The target is a bacterial DUF2442 domain-containing protein.

Target sequence: MNSSAEQVETPRAVSVTSSDDELTVQFSDGRTISVPLSWYPRLEHATSEERRDWELIAHGTGIHWPAVDEDISVDSLLRGLPSNESQASLRRWLAGRER

Starting nanobody (VHH), numbered sequentially along the chain: QVQLQESGGGLVQAGGSLRLSCAASGRTFSTYTMGWYRQAPGKEREFVATISTGGSTNYADSVKGRFTISRDNAKNTVYLQMNSLKPEDTAVYYCAAGAGGLIITNPTSADSYLYWGQGTQVTVSS

A model of the two together, with the target as the first chain:
């Protein structure tokens, strides 16, 4: 049997919403995944307006928030992987935004 | 987010060497897993090499021992040193970056990479 694993396509993100506690993403295959907002500290520190300002990248396999320069991949959402940004990096980012 | 620009491609005889460079601009290069992919005419894009934020590397079997991926975080650049080149290495080579600040658990899958360069042509003549 030919391996088609290299041809398996990740579902695409369609839309993103958030609350104070959760980030919710809808996918092209009909699934919806909610994850804790605390998994992504830049989003947790962001305002609601900044969180609403998202854009799809990489043909829907990534989500980017320009106001906080945060990325989330669809693959990471499907695998349940939070941000791996170090505390030092996060502190530098927070200092730069002075909010 | 990051913008990527490859350079260093060209024509080389079999057995020769080339070094590809991929300059990154934007923020926080050190937070990205970086990779190289290639695509020959009529074929699917294939994994070549990846380097994690911590410097761990992984290679396609077809290039292991001949190609070396490296990164210079001070220069925001990832490199692919290609030695002992063969005609079957002829392809457009693409630089790729993952998602900033995320662990990539399947670094050989193109879906793990969100940002891509325009590609540089490598042609290996016999």
């Amino acid at each position: 049997m030919n391996s088609s694993a290299e041809q398996v396509e990740t579902p695409r993100a369609v839309s993103v919403t958030s609350s104070d506690d959760e980030l919710t993403v809808q996918f092209s295959d009909g699934r919806t995944i909610s994850v804790p907002l605390s998994w992504y500290p830049r989003l947790e520190h962001a305002t609601s307006e900044e969180r609403r300002d998202w854009e799809l990248i990489a043909h829907g396999t990534g989500i980017h928030w320009p106001a906080v320069d945060e990325d989330i991949s669809v693959d990471s959402l499907l695998r349940g992987l939070p941000s791996n940004e170090s505390q030092a990096s996060l502190r530098r980012w927070l200092a730069g935004r002075e909010r | 987010q990051v913008q990527l620009q490859e350079s260093g491609g060209g024509l080389v005889q079999a057995g020769g060497s080339l070094r590809l460079s991929c300059a990154a601009s934007g923020r926080t290069f050190s937070t990205y897993t970086m990779g190289w992919y290639r695509q020959a005419p009529g074929k699917e894009r294939e994994f070549v090499a990846t380097i994690s934020t911590g410097g761990s590397t992984n290679y396609a079997d077809s290039v292991k021992g001949r190609f070396t991926i490296s990164r210079d975080n001070a220069k925001n650049t990832v490199y692919l040193q290609m030695n002992s080149l063969k005609p079957e290495d002829t392809a457009v080579y693409y630089c790729a970056a993952g998602a900033g600040g995320l662990i990539i658990t399947n670094p050989t899958s193109a879906d793990s990479y969100l940002y891509w360069g325009q590609g540089t042509q490598v042609t290996v003549s016999s």

All structures and effects described here are computed, not measured in experiments.

The first mutant changes R to Q at position 27 in CDR1 and D to N at position 111 in CDR3. In the starting design, which serves as the reference, R27 rests against target D69 near the like-charged target R42, and D111 hydrogen-bonds to target T10. The result is a large predicted loss. The mutant cannot be placed reliably on the target, and the effects of the two edits cannot be separated.

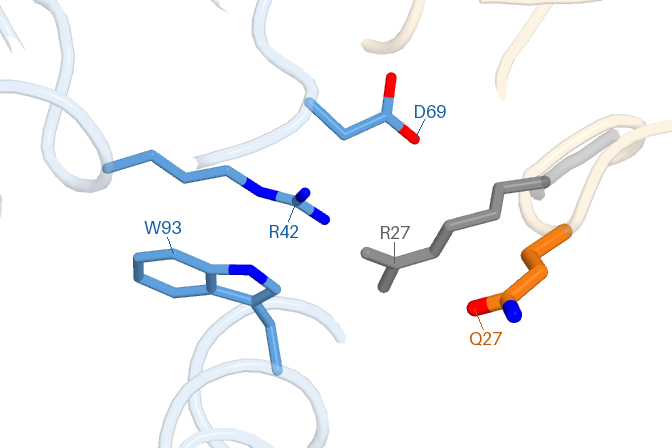
R to Q at position 27, overlaid on the reference pose, with the old side chain gray, the new one orange and target R42, D69 and W93 blue. Here and below, any dashes link polar atoms that lie close in one sampled model; the discussion ignores those that don't recur across predictions.

R to E at position 27 is next paired with G to K at position 100, a CDR3 residue whose backbone hydrogen-bonds to target D71. Predicted affinity decreases sharply, and no dependable binding geometry emerges. Glutamate could in principle attract target R42, but no such benefit is evident in this pair.

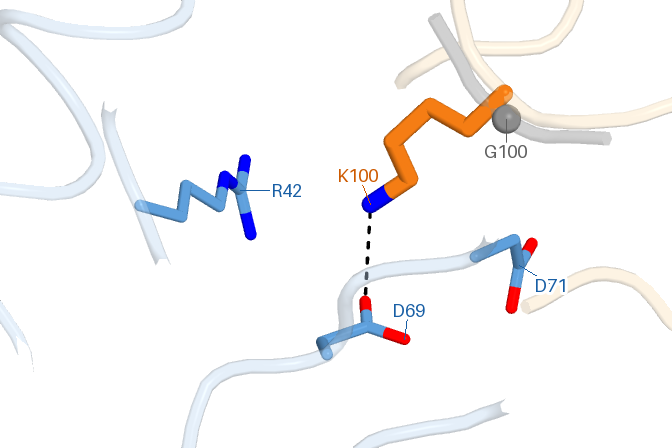
G to K at position 100, with target R42, D69 and D71.

A single edit, G to I at position 100, adds a branched hydrophobic side chain where the binder has only a backbone bond to target D71. It is disfavored by the calculation. The binding mode is uncertain, so contacts cannot explain the loss.

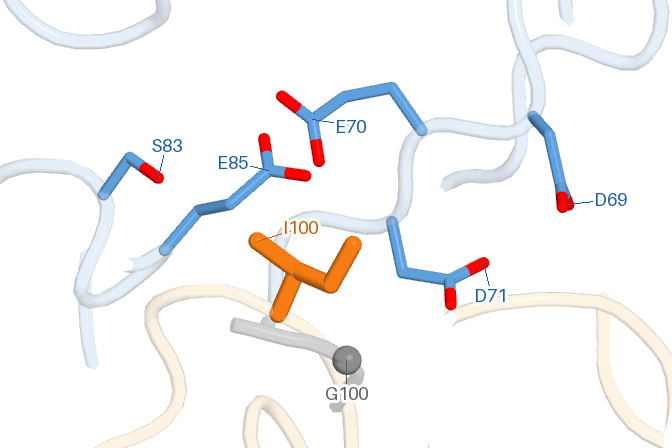
G to I at position 100, with target D69, E70, D71 and E85.

R to T at position 27, made alone, shortens and neutralizes the side chain beside target D69 and R42. This is predicted to be very harmful, and the nanobody has no well-defined placement. The arginine's contact or its influence on CDR1 shape may matter more than any repulsion from target R42.

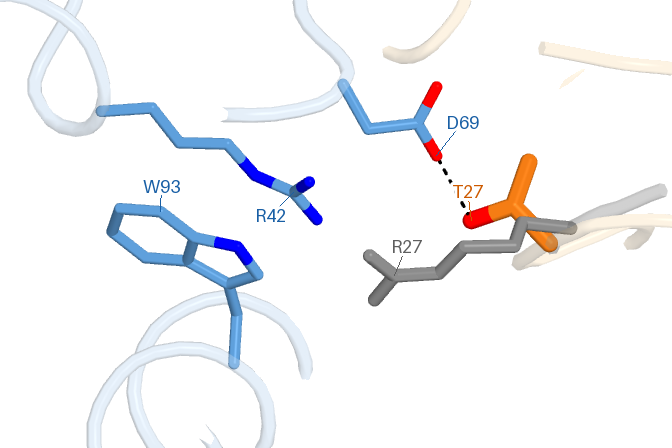
R to T at position 27, with target R42, D69 and W93.

Y to R at position 32 replaces a CDR1 tyrosine that only grazes target D71. Predicted affinity increases, and this mutant becomes the reference. R32 forms a salt bridge with target D71, the likely source of the gain, since a long cationic side chain suits a carboxylate. Binder L102 gains contacts with target S76 and L81, and binder L114 trades target G62 for D71. Meanwhile binder R27 loses its contact with target D69, and binder G101 its backbone bond to target E85.

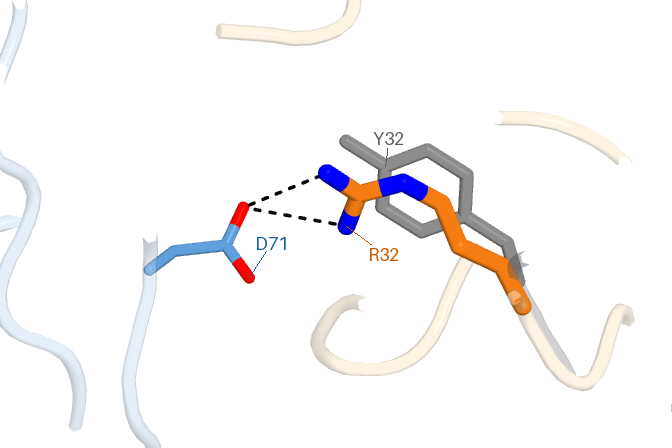
Y to R at position 32, with target D71.

With R32 in place, N to D at position 106 puts a negative charge on a CDR3 residue that has no persistent target contact. The edit is predicted to destabilize the complex greatly. D106 also stays off the target, while binder L102 loses target S76 and L81. An indirect effect on loop conformation is plausible, though the contacts do not establish it.

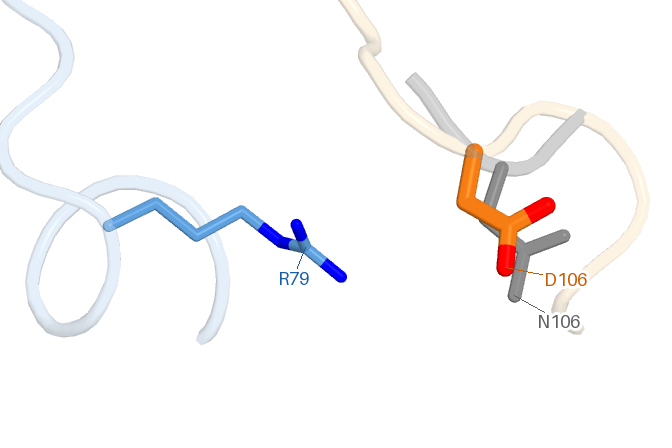
N to D at position 106, with target R79.

L to W at position 114 enlarges a CDR3 side chain that sits against target I57, D71 and S73. A large predicted loss follows, with no reliable model of the complex. The indole ring may be too bulky for a site that accommodates leucine.

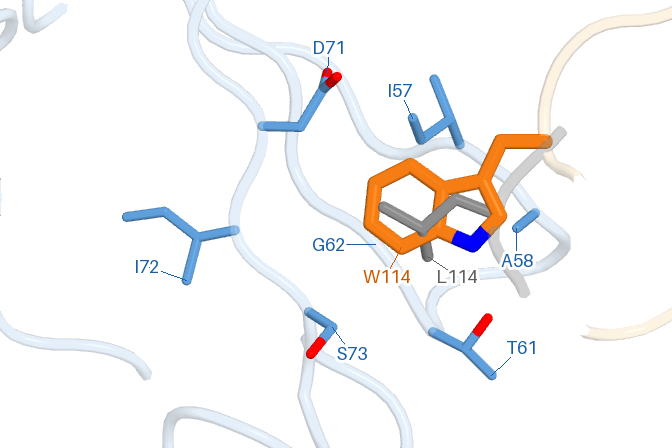
L to W at position 114, with target I57, G62, D71 and S73.

The next mutant combines T to E at position 28 in CDR1 with L to S at position 102 in CDR3. T28 lightly brushes target R42 and D69, and L102 lies against target S76 and L81. Together the edits are predicted to be harmful. E28 meets the like-charged target E85, and S102 makes only marginal contact with target S73 and S76. Binder R27 now presses against target R42 and hydrogen-bonds to the backbone of target D69. Charge repulsion may contribute, but neither edit is tested alone.

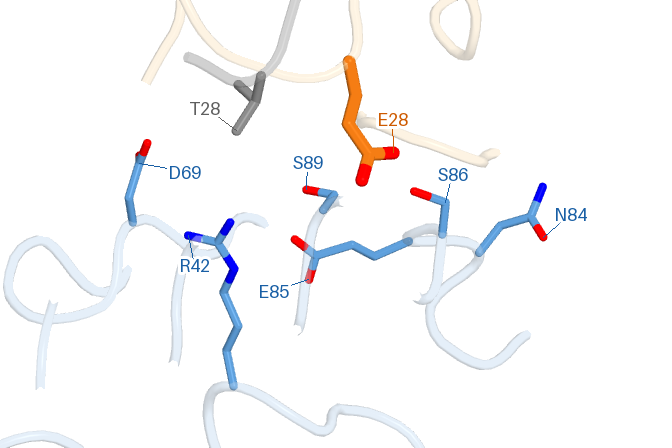
T to E at position 28, with target R42, D69 and E85.

G to K at position 100 is now made singly in the R32 reference, where the glycine still bonds through its backbone to target D71. Predicted affinity decreases. K100 keeps that bond and forms a salt bridge with target E70, but it also approaches target R42. Repulsion there, or the cost of stripping water from the lysine, may outweigh the new ion pair.

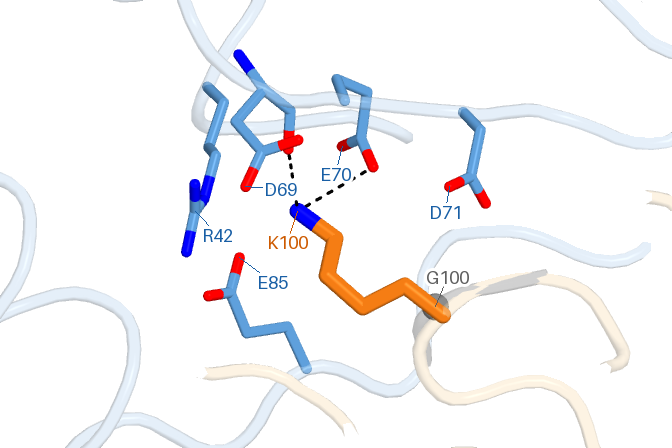
G to K at position 100, with target R42, E70 and D71.

T to W at position 28 places a large aromatic group where threonine just reaches target R42 and D69. The calculation strongly disfavors it. W28 lies against target R42 and E85, while binder L102 loses target L81. A bulky ring between these charged residues may shift the nanobody at the expense of CDR3.

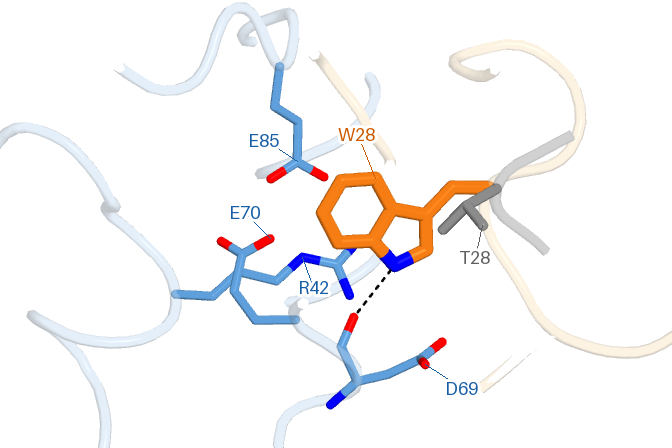
T to W at position 28, with target R42, D69 and E85.

In CDR3, I to P at position 103 replaces a side chain that leans on target N84. The outcome is a predicted loss. P103 contacts target L81 instead, which suggests that this exchange is a poor one or that proline constrains the loop unfavorably.

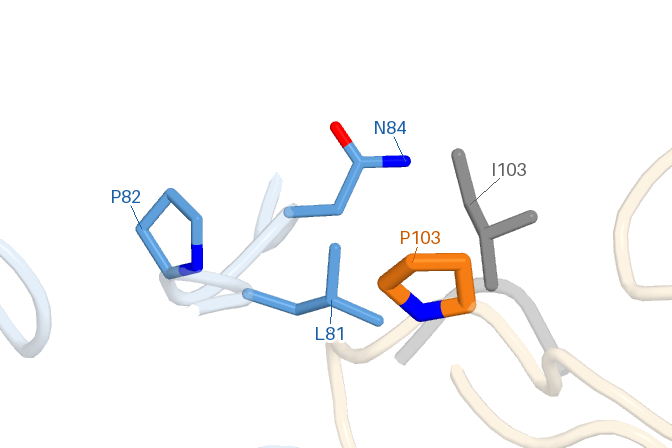
I to P at position 103, with target L81, P82 and N84.

T to P at position 105 alters the CDR3 residue that hydrogen-bonds to target R79. It is predicted to destabilize the complex. P105 touches target R79 and L81 without that bond. Binder G101 regains its backbone bond to target E85, and binder L102 loses target L81. Proline has neither a hydroxyl nor a backbone NH, and its nonpolar contacts probably do not replace the polar one.

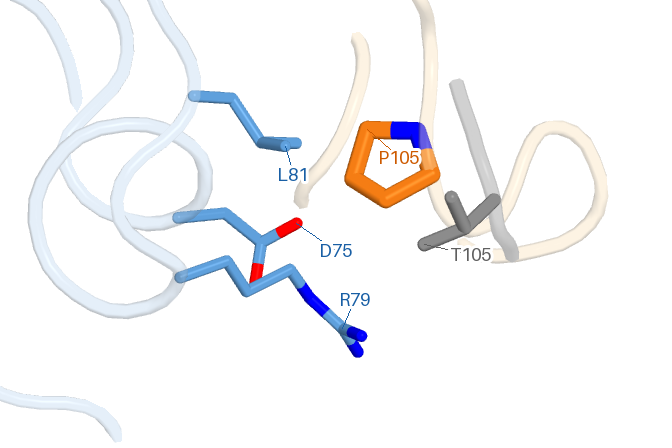
T to P at position 105, with target D75, R79 and L81.

Another mutant joins T to N at position 33 in CDR1 with G to I at position 100. T33 has no lasting target contact, and G100 has its backbone bond to target D71. The pair is predicted to be helpful, and both edits enter the reference. N33 remains off the target, whereas I100 keeps the backbone bond and reaches target E85. Binder I103 adds a contact with target P82 and binder S112 a hydrogen bond to target D75, while binder L102 draws away from target S76 and L81. This mutant alone cannot apportion the gain. Since I100 is disfavored in the starting design, its effect may depend on R32 or N33.

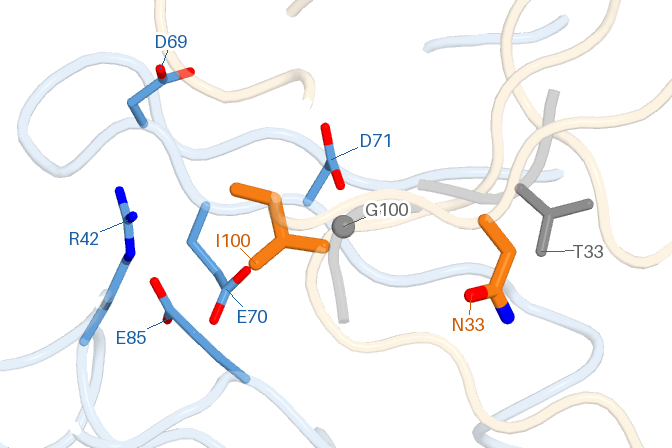
G to I at position 100 and T to N at position 33, with target E70, D71 and E85.

Two CDR3 edits follow, S to L at position 112 and L to V at position 114. S112 hydrogen-bonds to target D75, and L114 rests on target I57, D71 and S73. Predicted affinity decreases steeply, and the binding geometry is unresolved. Leucine lacks serine's hydroxyl and valine has less reach than leucine, so either edit could be responsible.

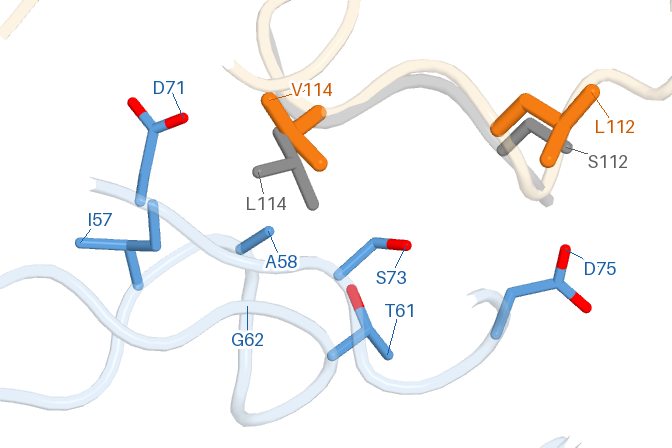
S to L at position 112 and L to V at position 114, overlaid on the reference pose, with target I57, D71, S73 and D75.

L to A at position 102 trims a side chain that now only skims target S73 and S76. The calculation favors the edit, and it is carried into the reference. A102 makes faint contact with target S76. Binder Q1, in the framework, gains a backbone hydrogen bond to target H64, and binder T31 meets target E85, while the contacts of binder I103 with target P82 and binder S112 with target D75 disappear. Removing little-used bulk may let the nanobody settle differently.

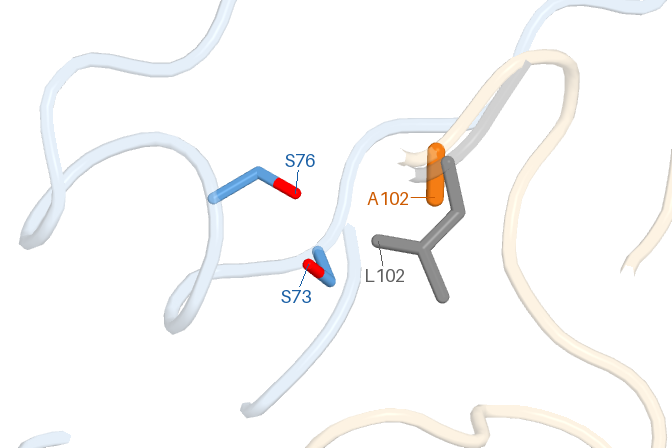
L to A at position 102, with target S73 and S76.

I to G at position 100 restores the original residue, removing a side chain that now lies against target E70, D71 and E85. The reversion is predicted to be harmful. G100 retains only the backbone bond to target D71. This isolates a contribution from I100 in the current background, most likely through its side-chain packing.

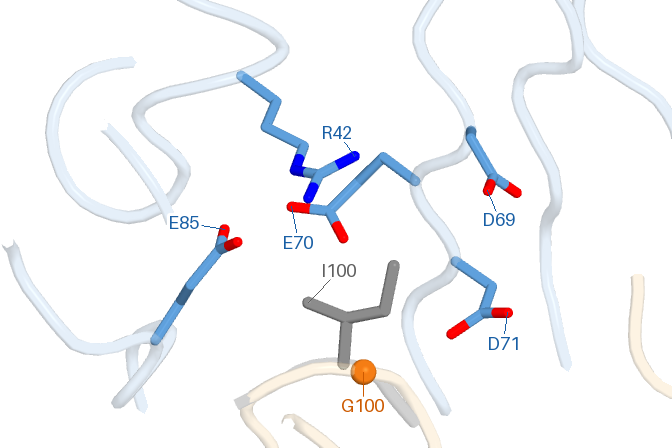
I to G at position 100, with target E70, D71 and E85.

A to I at position 102 is combined with I to R at position 103. A102 scarcely reaches target S76, and I103 rests against target N84. The predicted loss is large. I102 contacts target S76 more fully, but R103 leaves target N84 and only grazes target L81. Binder Q1 loses its hydrogen bonds to target E55 and H64, and binder T31 loses target E85. Renewed bulk at 102 and removal of I103 are both plausible causes.

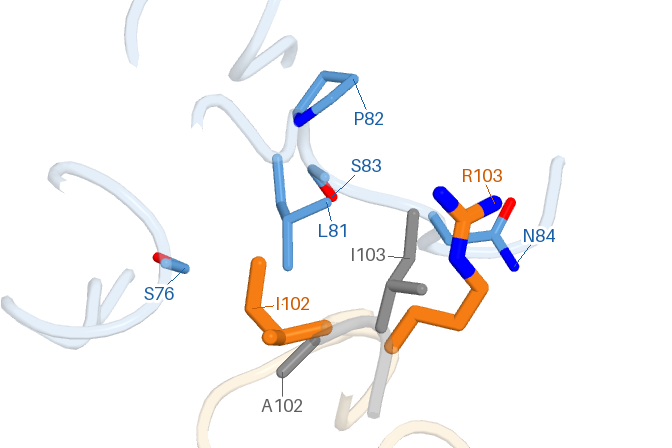
A to I at position 102 and I to R at position 103, with target S76, L81 and N84.

The best design overall carries Y to R at position 32, T to N at position 33, G to I at position 100 and L to A at position 102. It shows a large predicted gain over the start, and its interface is modelled with confidence.

Final sequence: QVQLQESGGGLVQAGGSLRLSCAASGRTFSTRNMGWYRQAPGKEREFVATISTGGSTNYADSVKGRFTISRDNAKNTVYLQMNSLKPEDTAVYYCAAGAIGAIITNPTSADSYLYWGQGTQVTVSS

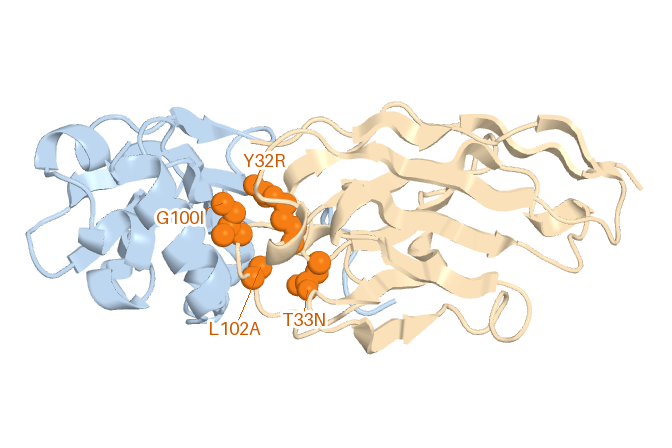
The final complex, with the target pale blue, the binder pale orange and the side chains that differ from the start as orange spheres.

The predictions favor a binder organized around target D71. That residue receives a salt bridge from binder R32, hydrogen bonds from binder Y115 and the I100 backbone, and close contacts from binder A99 and L114. Positive charge suits position 32, whereas position 100 prefers isoleucine to glycine once R32, N33 and A102 are present. Position 102 favors the small alanine over leucine. The calculations also favor keeping isoleucine at 103 against target N84, a hydrogen-bonding threonine at 105 beside target R79, and a medium-sized leucine at 114 beside target S73. Binder Q1, T31, G101 and D111 complete the modelled interface.

The predictions argue against tryptophan at binder positions 28 and 114, proline at 103 and 105, and lysine at 100 despite its salt bridge. They also favor retaining R27 and N106, where substitutions bring large predicted losses even though neither residue belongs to the final interface.